Mutational Analysis of an Antibody Fv Against a PemK/MazF Family Toxin

The starting design was an antibody Fv modelled against a loop-rich face of a bacterial PemK/MazF family toxin from a type II toxin-antitoxin system. All structures and binding effects described here were computed, not measured.

Target sequence: MKPGDIILIRFPFSDAISSKKRPALLLQETKLSAGLHLLTVAMITSRIENPHLKGDVLLIDWEGAKLLHPSLVRLAKIATVDHDLAEKVLGSLSDKDLKMVKKNFRLMFHEWI

Starting design: VH: EVQLVESGGGLVQPGGSLRLSCATSGFTIGEYGMSWVRQPPGKALEWLGFILDELDGSTTEYSASVKGRFSISRDNSQSILYLQMNTLRAEDSATYYCARDIDDLNVAEYWGQGTSVTVSS VL: DIVMTQSPSSLAVSAGEKVTMSCKSSQSLLIEKIKVNALAWYQQKPGQSPKLLIYWARMRASGVPDRFTGSGSGTDFTLTINGVQAEDLAVYYCKQWQKGHTFGGGTKLELK

Predicted complex (target, then binder):
């Protein structure tokens, strides 16, 4: 898996019995020597009606990315999860959508990059 | 198997309060947006409000007809969704349904069987 | 608020016939960039809770028979039942979620 991939991630909840699978955009994979393997991801949501948050990127080619619903990438909601919570790679962003994500990432984090 | 069961309906006087419960099973209640919808006898469906999943901050929204009088909450440990109804009026008489959205989409897929509320002197 | 108007209010058809019913919104439900419409169709059989049929104007929900199709865009939408069966006796509601959440008044389907 690589940055720009769409990963289906199981998010455990407080009861630790159930989990919901949600797509997320892979931003960074981090492997450390003590067996720590982390994924930094941006949340993807099908809640694409108004209002939108700063850093939201509506995906033009959500079908080509193998998403089940019209979706957006929410760059304001970044999380780090254990690699073991990744179920599979669904697909990847189109070049057009990836370009827009990169552009909006720069705008949102301008003070830092 | 996803199940939703409403309870707490009944007869209440105008100006009174009532809390409806929606017991859920077969899913983790905090993972999904959930809604309350009502239907007066012989009339159309009316959306009342929702609570978003935890990843979207559990934000609530309400229709203008009930905003300020009704509130939605949930108890994730007990897997129960609540509708607190205050300052009840005769026009609030209806069957009340809870519903669970598809994934994180604002579209109700699974519905309970409903609980009846009658507001009458 | 977006007003949803359904027509006709009721209709009666013979089993096996094709049925169409209309849903019109006071404002566009189209999300222009990706050409999808925030419109759903629900079926409510007598004495039962609503059942989701169609969402995003044309996507069938899980387990919904092929005879149900949704079409339209913008402000004009149609639910079509191709070959009506006895179990299709119900009231059909459209619902928008583009701005707020609004159901239409319903179309009651009866068999002759």
């Amino acid at each position: 898996m690589k940055p720009g991939d769409i990963i289906l991630i199981r998010f455990p909840f407080s009861d630790a019995i159930s989990s919901k699978k949600r797509p997320a955009l892979l931003l960074q994979e981090t492997k450390l020597s003590a067996g720590l393997h982390l994924l930094t991801v941006a949340m993807i949501t099908s809640r694409i009606e108004n209002p939108h948050l700063k850093g939201d990127v509506l995906l033009i080619d959500w079908e080509g990315a193998k998403l089940l619903h019209p979706s957006l990438v929410r760059l304001a909601k970044i999380a780090t999860v254990d690699h073991d919570l990744a179920e599979k790679v669904l697909g990847s962003l189109s070049d057009k959508d990836l370009k827009m994500v990169k552009k909006n990432f720069r705008l949102m984090f301008h003070e830092w990059i | 198997e996803v199940q939703l069961v409403e309870s707490g309906g009944g007869l209440v006087q105008p100006g009174g309060s009532l809390r409806l419960s929606c017991a859920t099973s077969g899913f983790t209640i905090g993972e999904y947006g959930m809604s309350w919808v009502r239907q007066p006898p012989g009339k159309a469906l009316e959306w009342l409000g929702f609570i978003l999943d935890e990843l979207d901050g559990s934000t609530t929204e309400y229709s203008a007809s009930v905003k300020g009088r009704f509130s939605i909450s949930r108890d994730n440990s007990q897997s129960i969704l609540y509708l607190q109804m205050n300052t009840l009026r005769a026009e609030d008489s209806a069957t009340y349904y809870c519903a669970r959205d598809i994934d994180d989409l604002n579209v109700a897929e699974y519905w309970g069987q409903g609980t009846s509320v009658t507001v009458s002197s | 608020d977006i007003v949803m108007t359904q027509s006709p209010s009721s209709l009666a058809v013979s089993a096996g016939e094709k049925v169409t019913m209309s849903c019109k919104s006071s404002q566009s439900l189209l999300i222009e960039k990706i050409k999808v419409n925030a419109l759903a169709w629900y079926q409510q059989k007598p004495g039962q809770s609503p059942k989701l049929l169609i969402y995003w104007a044309r996507m069938r929900a899980s387990g919904v028979p092929d005879r149900f199709t949704g079409s339209g865009s913008g402000t004009d939408f149609t639910l079509t039942i191709n070959g009506v069966q006895a179990e299709d006796l119900a009231v059909y509601y459209c619902k928008q979620w583009q701005k707020g959440h609004t159901f239409g008044g319903g179309t009651k389907l009866e068999l002759k």

Residues are numbered sequentially along each chain, not by an antibody scheme. Acidic heavy-chain loops faced the target's basic K20, R22, R47 and K77, while the light chain lay across target I48, E49, L58, I60, H69 and P70.

1. Heavy-chain D103->G/N106->P replaced an aspartate hydrogen-bonded to target K20 and H69 and an asparagine bonded to R47 and E49. The design ranked far lower than the start, which remained the running best. No reliable binding pose emerged, so contacts could not explain the result, although glycine and proline together may have distorted CDR-H3.

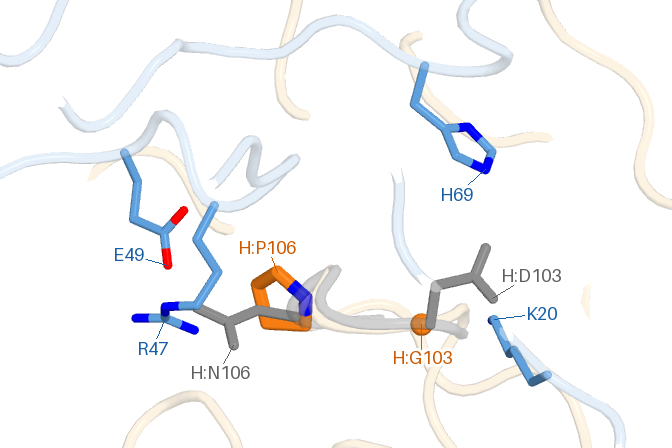
Heavy-chain D103->G/N106->P near target K20, R47, E49 and H69, with old side chains gray, new ones orange and target residues blue. Each close-up shows one of several predicted models, with close polar atoms joined by dashes; a bond that most other predictions lack is treated as absent in the text.

2. Heavy-chain G30->H/light-chain I34->V changed a glycine that grazed target F13 and an isoleucine resting on L58 and I60. The pair was expected to enhance affinity and became the running best. Histidine packed against F13, while valine kept the isoleucine's partners. The added ring contact plausibly helped, though neither mutation was tested alone.

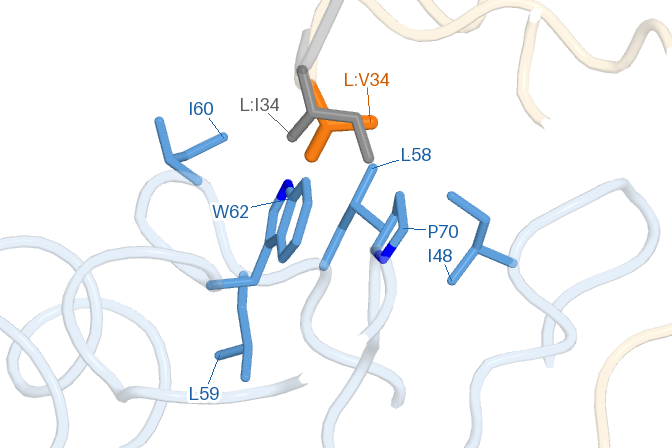
Light-chain I34->V among target I48, L58, I60 and P70.

3. Heavy-chain E54->D/D103->E shortened an acid contacting target F13 and S14 and lengthened one bonded to K20 and H69. This design ranked lower than the running best and was dropped. The new residues packed on F13 and K20, respectively, but without the hydrogen bonds, suggesting that preserving charge did not preserve fit.

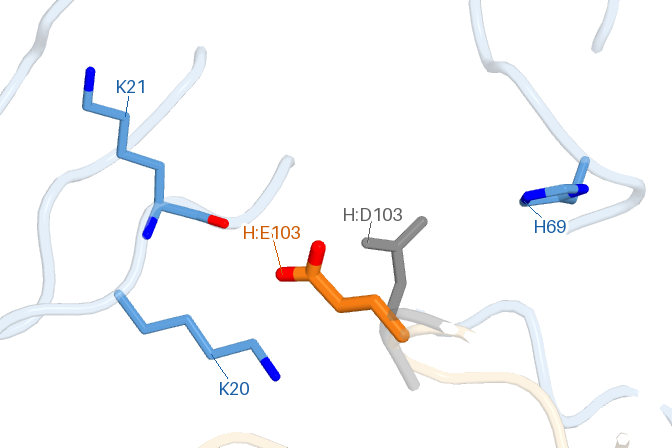
Heavy-chain D103->E beside target K20, K21 and H69.

4. Heavy-chain Y32->D/light-chain K33->D put acids in place of residues lying against target K20 and L58. Expected to reduce affinity, the pair was not kept. The heavy-chain aspartate formed a salt bridge with K20, and the light-chain one still touched L58. However, heavy-chain E31 lost its bonds to the target backbone at S19 and K20, perhaps outweighing the new attraction.

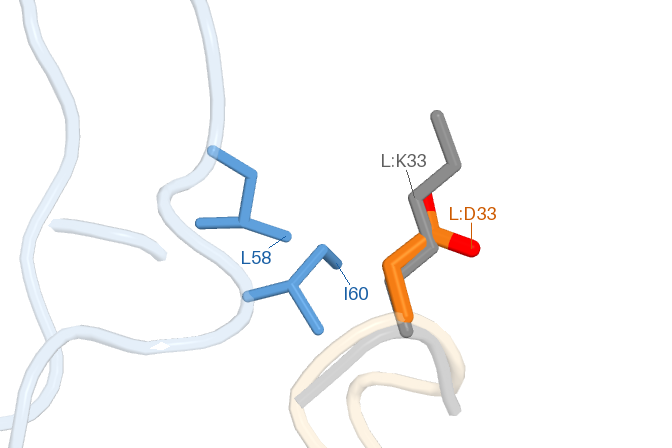
Light-chain K33->D beside target L58 and I60.

5. Heavy-chain L55->M/light-chain A38->L altered a leucine seated against target F11, F13 and R22 and an alanine with no lasting contact. The design ranked higher and was carried forward. Methionine kept those contacts and a backbone bond to K77 while also reaching M43, and the new leucine met E49. Either may have filled spare room at the interface.

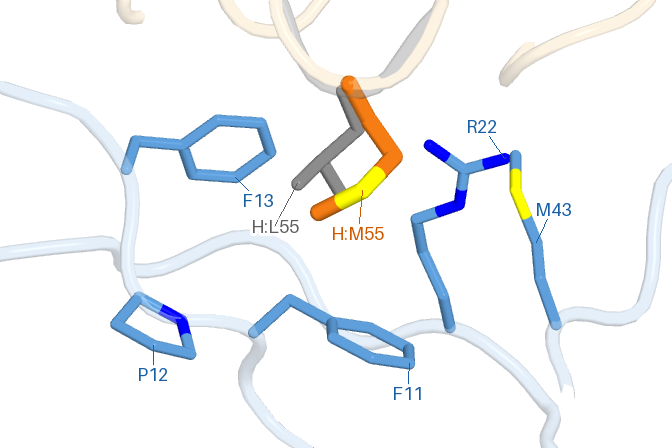
Heavy-chain L55->M among target F11, F13, R22 and M43.

6. Heavy-chain Y32->W/M55->F enlarged the ring on target K20 and replaced the methionine touching F11, F13, R22 and M43. Predicted affinity was essentially unchanged, and the running best stood. Both residues retained the same partners, suggesting that these sites could accommodate larger aromatic groups.

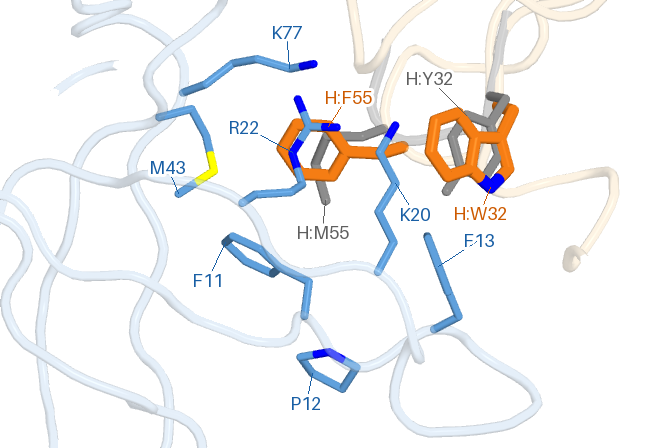
Heavy-chain Y32->W/M55->F with target F11, F13, K20, R22 and M43.

7. Heavy-chain D103->Q/D104->Y was combined with light-chain Y55->F/W56->D. The aspartates had engaged target K20, R22 and T45 through R47, and the aromatics had covered I48, H69 and P70. The combination was expected to reduce affinity greatly and was discarded. Heavy-chain Y104 packed on K20 and R22 without the R22 salt bridge or T45 hydrogen bond, while light-chain D56 traded I48 and P70 for H69. Losing charge pairing and hydrophobic cover together probably contributed.

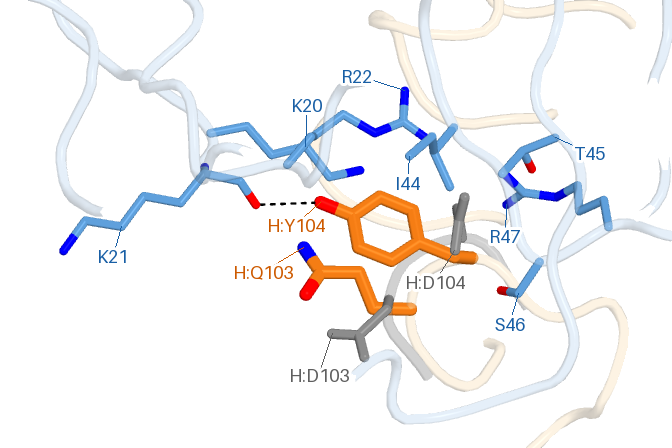
Heavy-chain D103->Q/D104->Y with target K20, R22, T45, S46 and R47.

8. Light-chain W97->R replaced a tryptophan lying on target E49. This single mutation ranked far lower and was rejected. Arginine formed a salt bridge with E49, but heavy-chain D56 lost its pairing with target K77, heavy-chain N106 its bond to R47, and light-chain W56 its contact with I48. The broad indole ring may have supported the surrounding interface in a way a flexible cation could not.

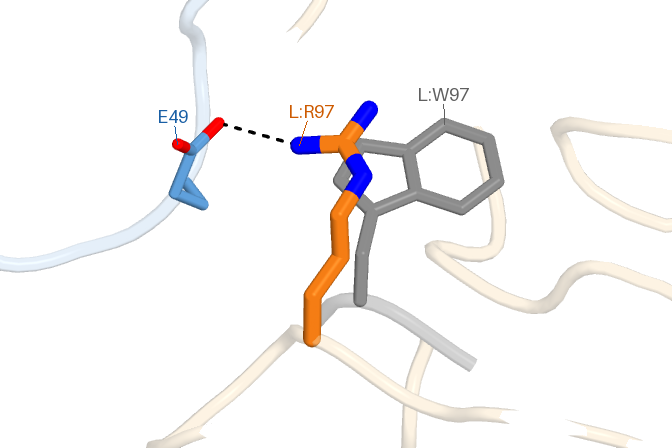
Light-chain W97->R beside target E49.

9. Heavy-chain M55->V/D103->N shrank the methionine in the target's F11, F13 and M43 patch and neutralized an aspartate whose backbone bonded to K20. The design ranked about level with the running best and was not adopted. Valine lost F11, M43 and K77, while asparagine hydrogen-bonded to K20. New salt bridges from nearby heavy-chain acids to K20 and R22 may have compensated.

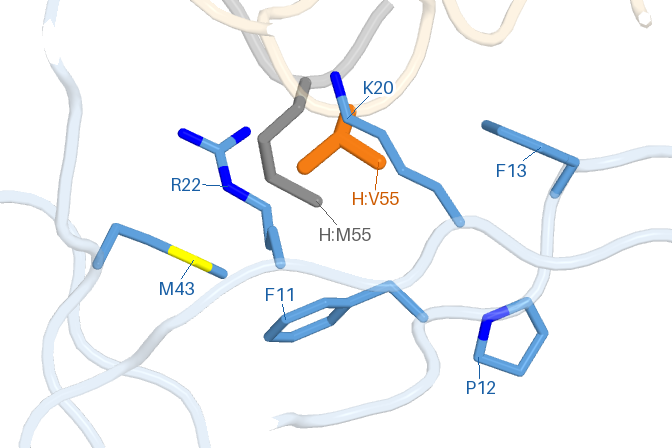
Heavy-chain M55->V among target F11, F13, K20, R22 and M43.

10. Heavy-chain Y32->I/L52->F/I102->L and light-chain L38->M changed residues that touched target K20, R47, H69 (faintly) and E49, respectively. The set was expected to reduce affinity and was left behind. Phenylalanine kept R47 and methionine added I48, but isoleucine scarcely reached K20 and leucine made no stable contact. Heavy-chain E31 also lost contacts with target S18 through K20, so a looser hold on that loop was a possible cause.

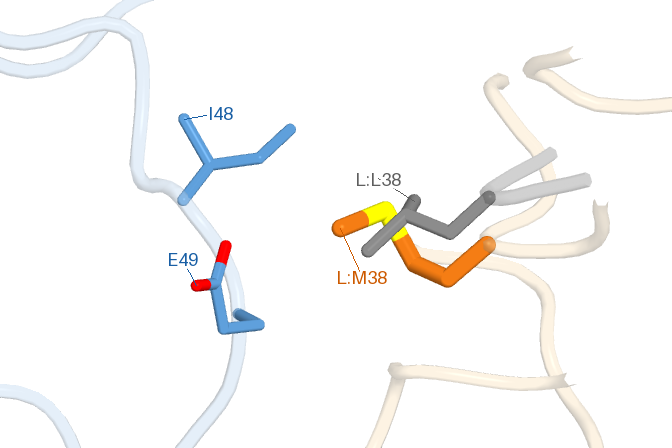
Light-chain L38->M beside target I48 and E49.

11. Heavy-chain H30->W/Y32->Q/D53->Y accompanied light-chain W56->M. The heavy-chain residues had touched target F13, D15 and K20 and formed salt bridges with R22 and R47, while the light-chain tryptophan had covered I48 and P70. The design ranked lower, leaving the running best in place. Tyrosine met M43 instead of the arginines, glutamine only brushed K20, and the new tryptophan and methionine kept just F13 and P70. Any of these losses could have mattered.

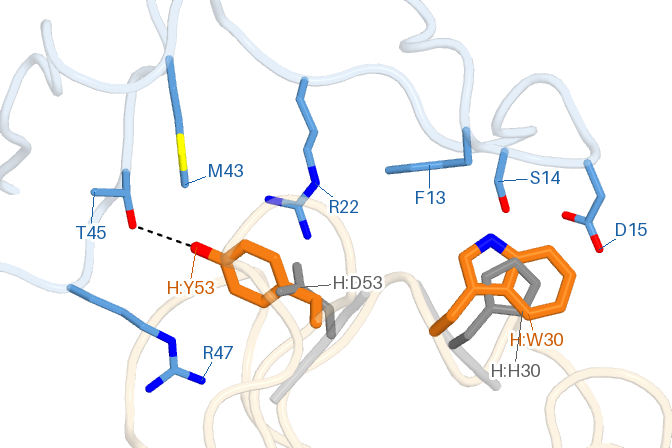
Heavy-chain H30->W/D53->Y with target F13, D15, R22, M43 and R47.

12. Light-chain K33->R exchanged a lysine lying across target L58 and I60. Little change in affinity was expected, and lysine stayed. Arginine touched only I60, and this hydrophobic patch presumably offered its charged group no advantage.

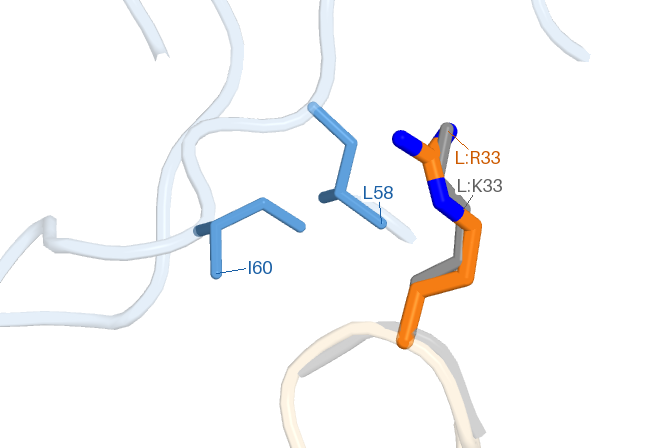
Light-chain K33->R beside target L58 and I60.

13. Light-chain M59->R changed a CDR-L2 residue with no persistent target contact. It ranked higher and became the running best. Arginine hydrogen-bonded to target H69 and the L68 backbone, while elsewhere heavy-chain L105 gained contact with H69 and heavy-chain M55 lost F13. A long hydrogen-bond donor apparently extended the interface to polar groups that methionine had left unused.

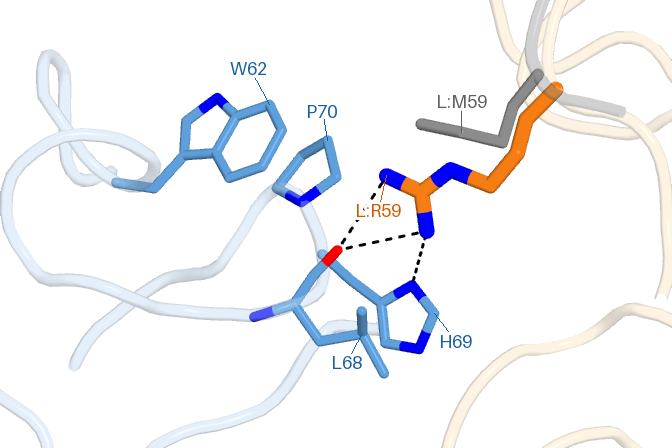
Light-chain M59->R near target W62, L68, H69 and P70.

14. Heavy-chain M55->F/L105->I altered a methionine on target F11, R22 and M43 and a leucine on S46 and H69. The ranking hardly moved, and neither mutation was retained. Phenylalanine exchanged M43 for F13, and isoleucine kept the leucine's partners, consistent with an even trade in hydrophobic packing.

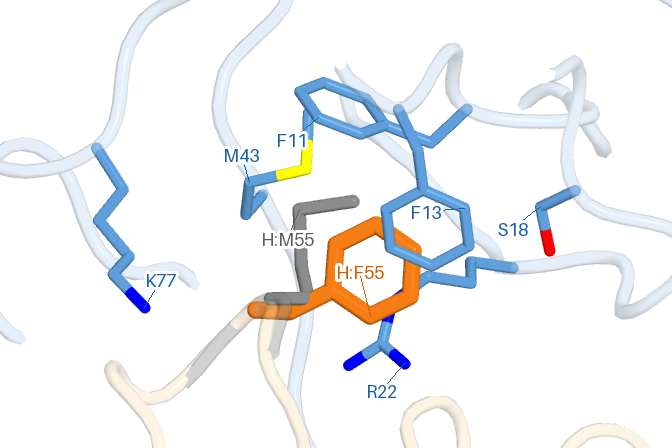
Heavy-chain M55->F among target F11, F13, R22, M43 and K77.

15. Heavy-chain H30->R/Y32->W/L105->V/N106->P replaced residues packed against target F13, K20, S46 and H69, along with the asparagine bonded to R47 and E49. Together they were expected to enhance affinity, and all were carried forward. Arginine kept F13 and added a salt bridge with D15, tryptophan stayed on K20, and valine retained H69. Proline made only glancing contacts, and several bonds to R47 disappeared. The D15 pairing and extra packing around H69 may have offset these losses. Proline, also present in design 1, was evidently tolerated in this setting.

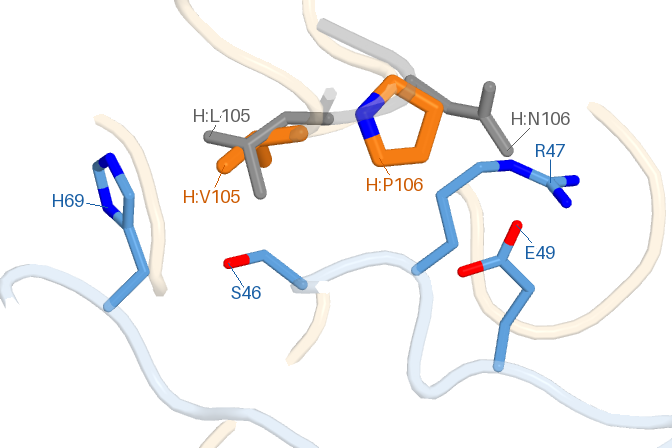
Heavy-chain L105->V/N106->P near target S46, R47, E49 and H69.

16. Light-chain V34->T/L38->Y introduced hydroxyl groups where valine had touched target L58 and I60 and leucine had touched E49. The design ranked lower and was set aside. Threonine kept the valine's contacts, and tyrosine added packing on I48 and a bond to its backbone, but light-chain R59 lost its bond to target H69. That loss, or a polar group against the hydrophobic patch, may have been responsible.

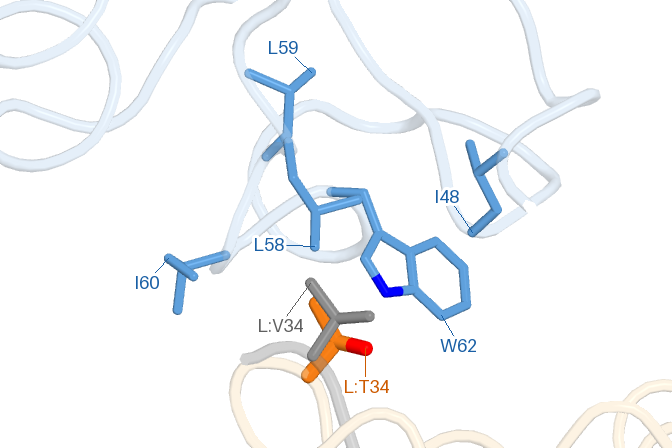
Light-chain V34->T among target I48, L58, I60 and W62.

Design 15 was the best overall and ranked far higher than the start. It carried heavy-chain G30->R/Y32->W/L55->M/L105->V/N106->P and light-chain I34->V/A38->L/M59->R.

Final design: VH: EVQLVESGGGLVQPGGSLRLSCATSGFTIREWGMSWVRQPPGKALEWLGFILDEMDGSTTEYSASVKGRFSISRDNSQSILYLQMNTLRAEDSATYYCARDIDDVPVAEYWGQGTSVTVSS VL: DIVMTQSPSSLAVSAGEKVTMSCKSSQSLLIEKVKVNLLAWYQQKPGQSPKLLIYWARRRASGVPDRFTGSGSGTDFTLTINGVQAEDLAVYYCKQWQKGHTFGGGTKLELK

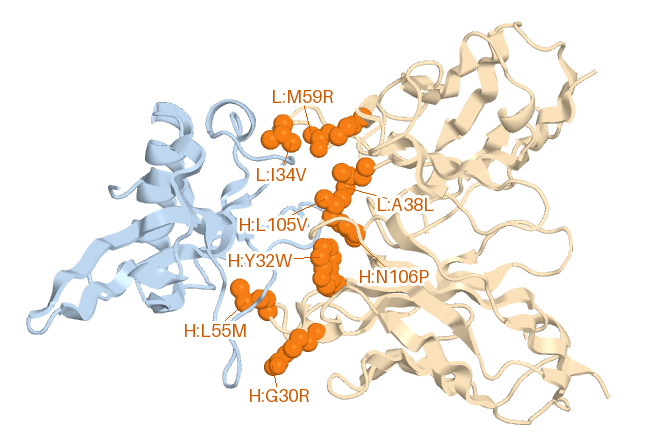
The whole final complex, with the target pale blue, the binder pale orange and side chains differing from the start as orange spheres.

The predictions favored an acidic heavy-chain core, with D53 and D56 facing target R22 and K77, and heavy-chain E31, D103 and D104 hydrogen-bonding around target K20, H69 and T45. Around this core, they favored a heavy-chain residue at 30 able to reach target F13 and D15, an aromatic at 32 against K20, and a hydrophobic side chain such as methionine at 55. In the light chain, they favored aliphatic residues at 34 and 38, tryptophans at 56 and 97, and arginine at 59 to reach target L68 and H69. Only the preferences at light-chain 59 and 97 were isolated by single mutations. The predictions argued against replacing heavy-chain D53 or D104 with tyrosine, and against trading interface aromatics for charged residues, even where a new salt bridge formed.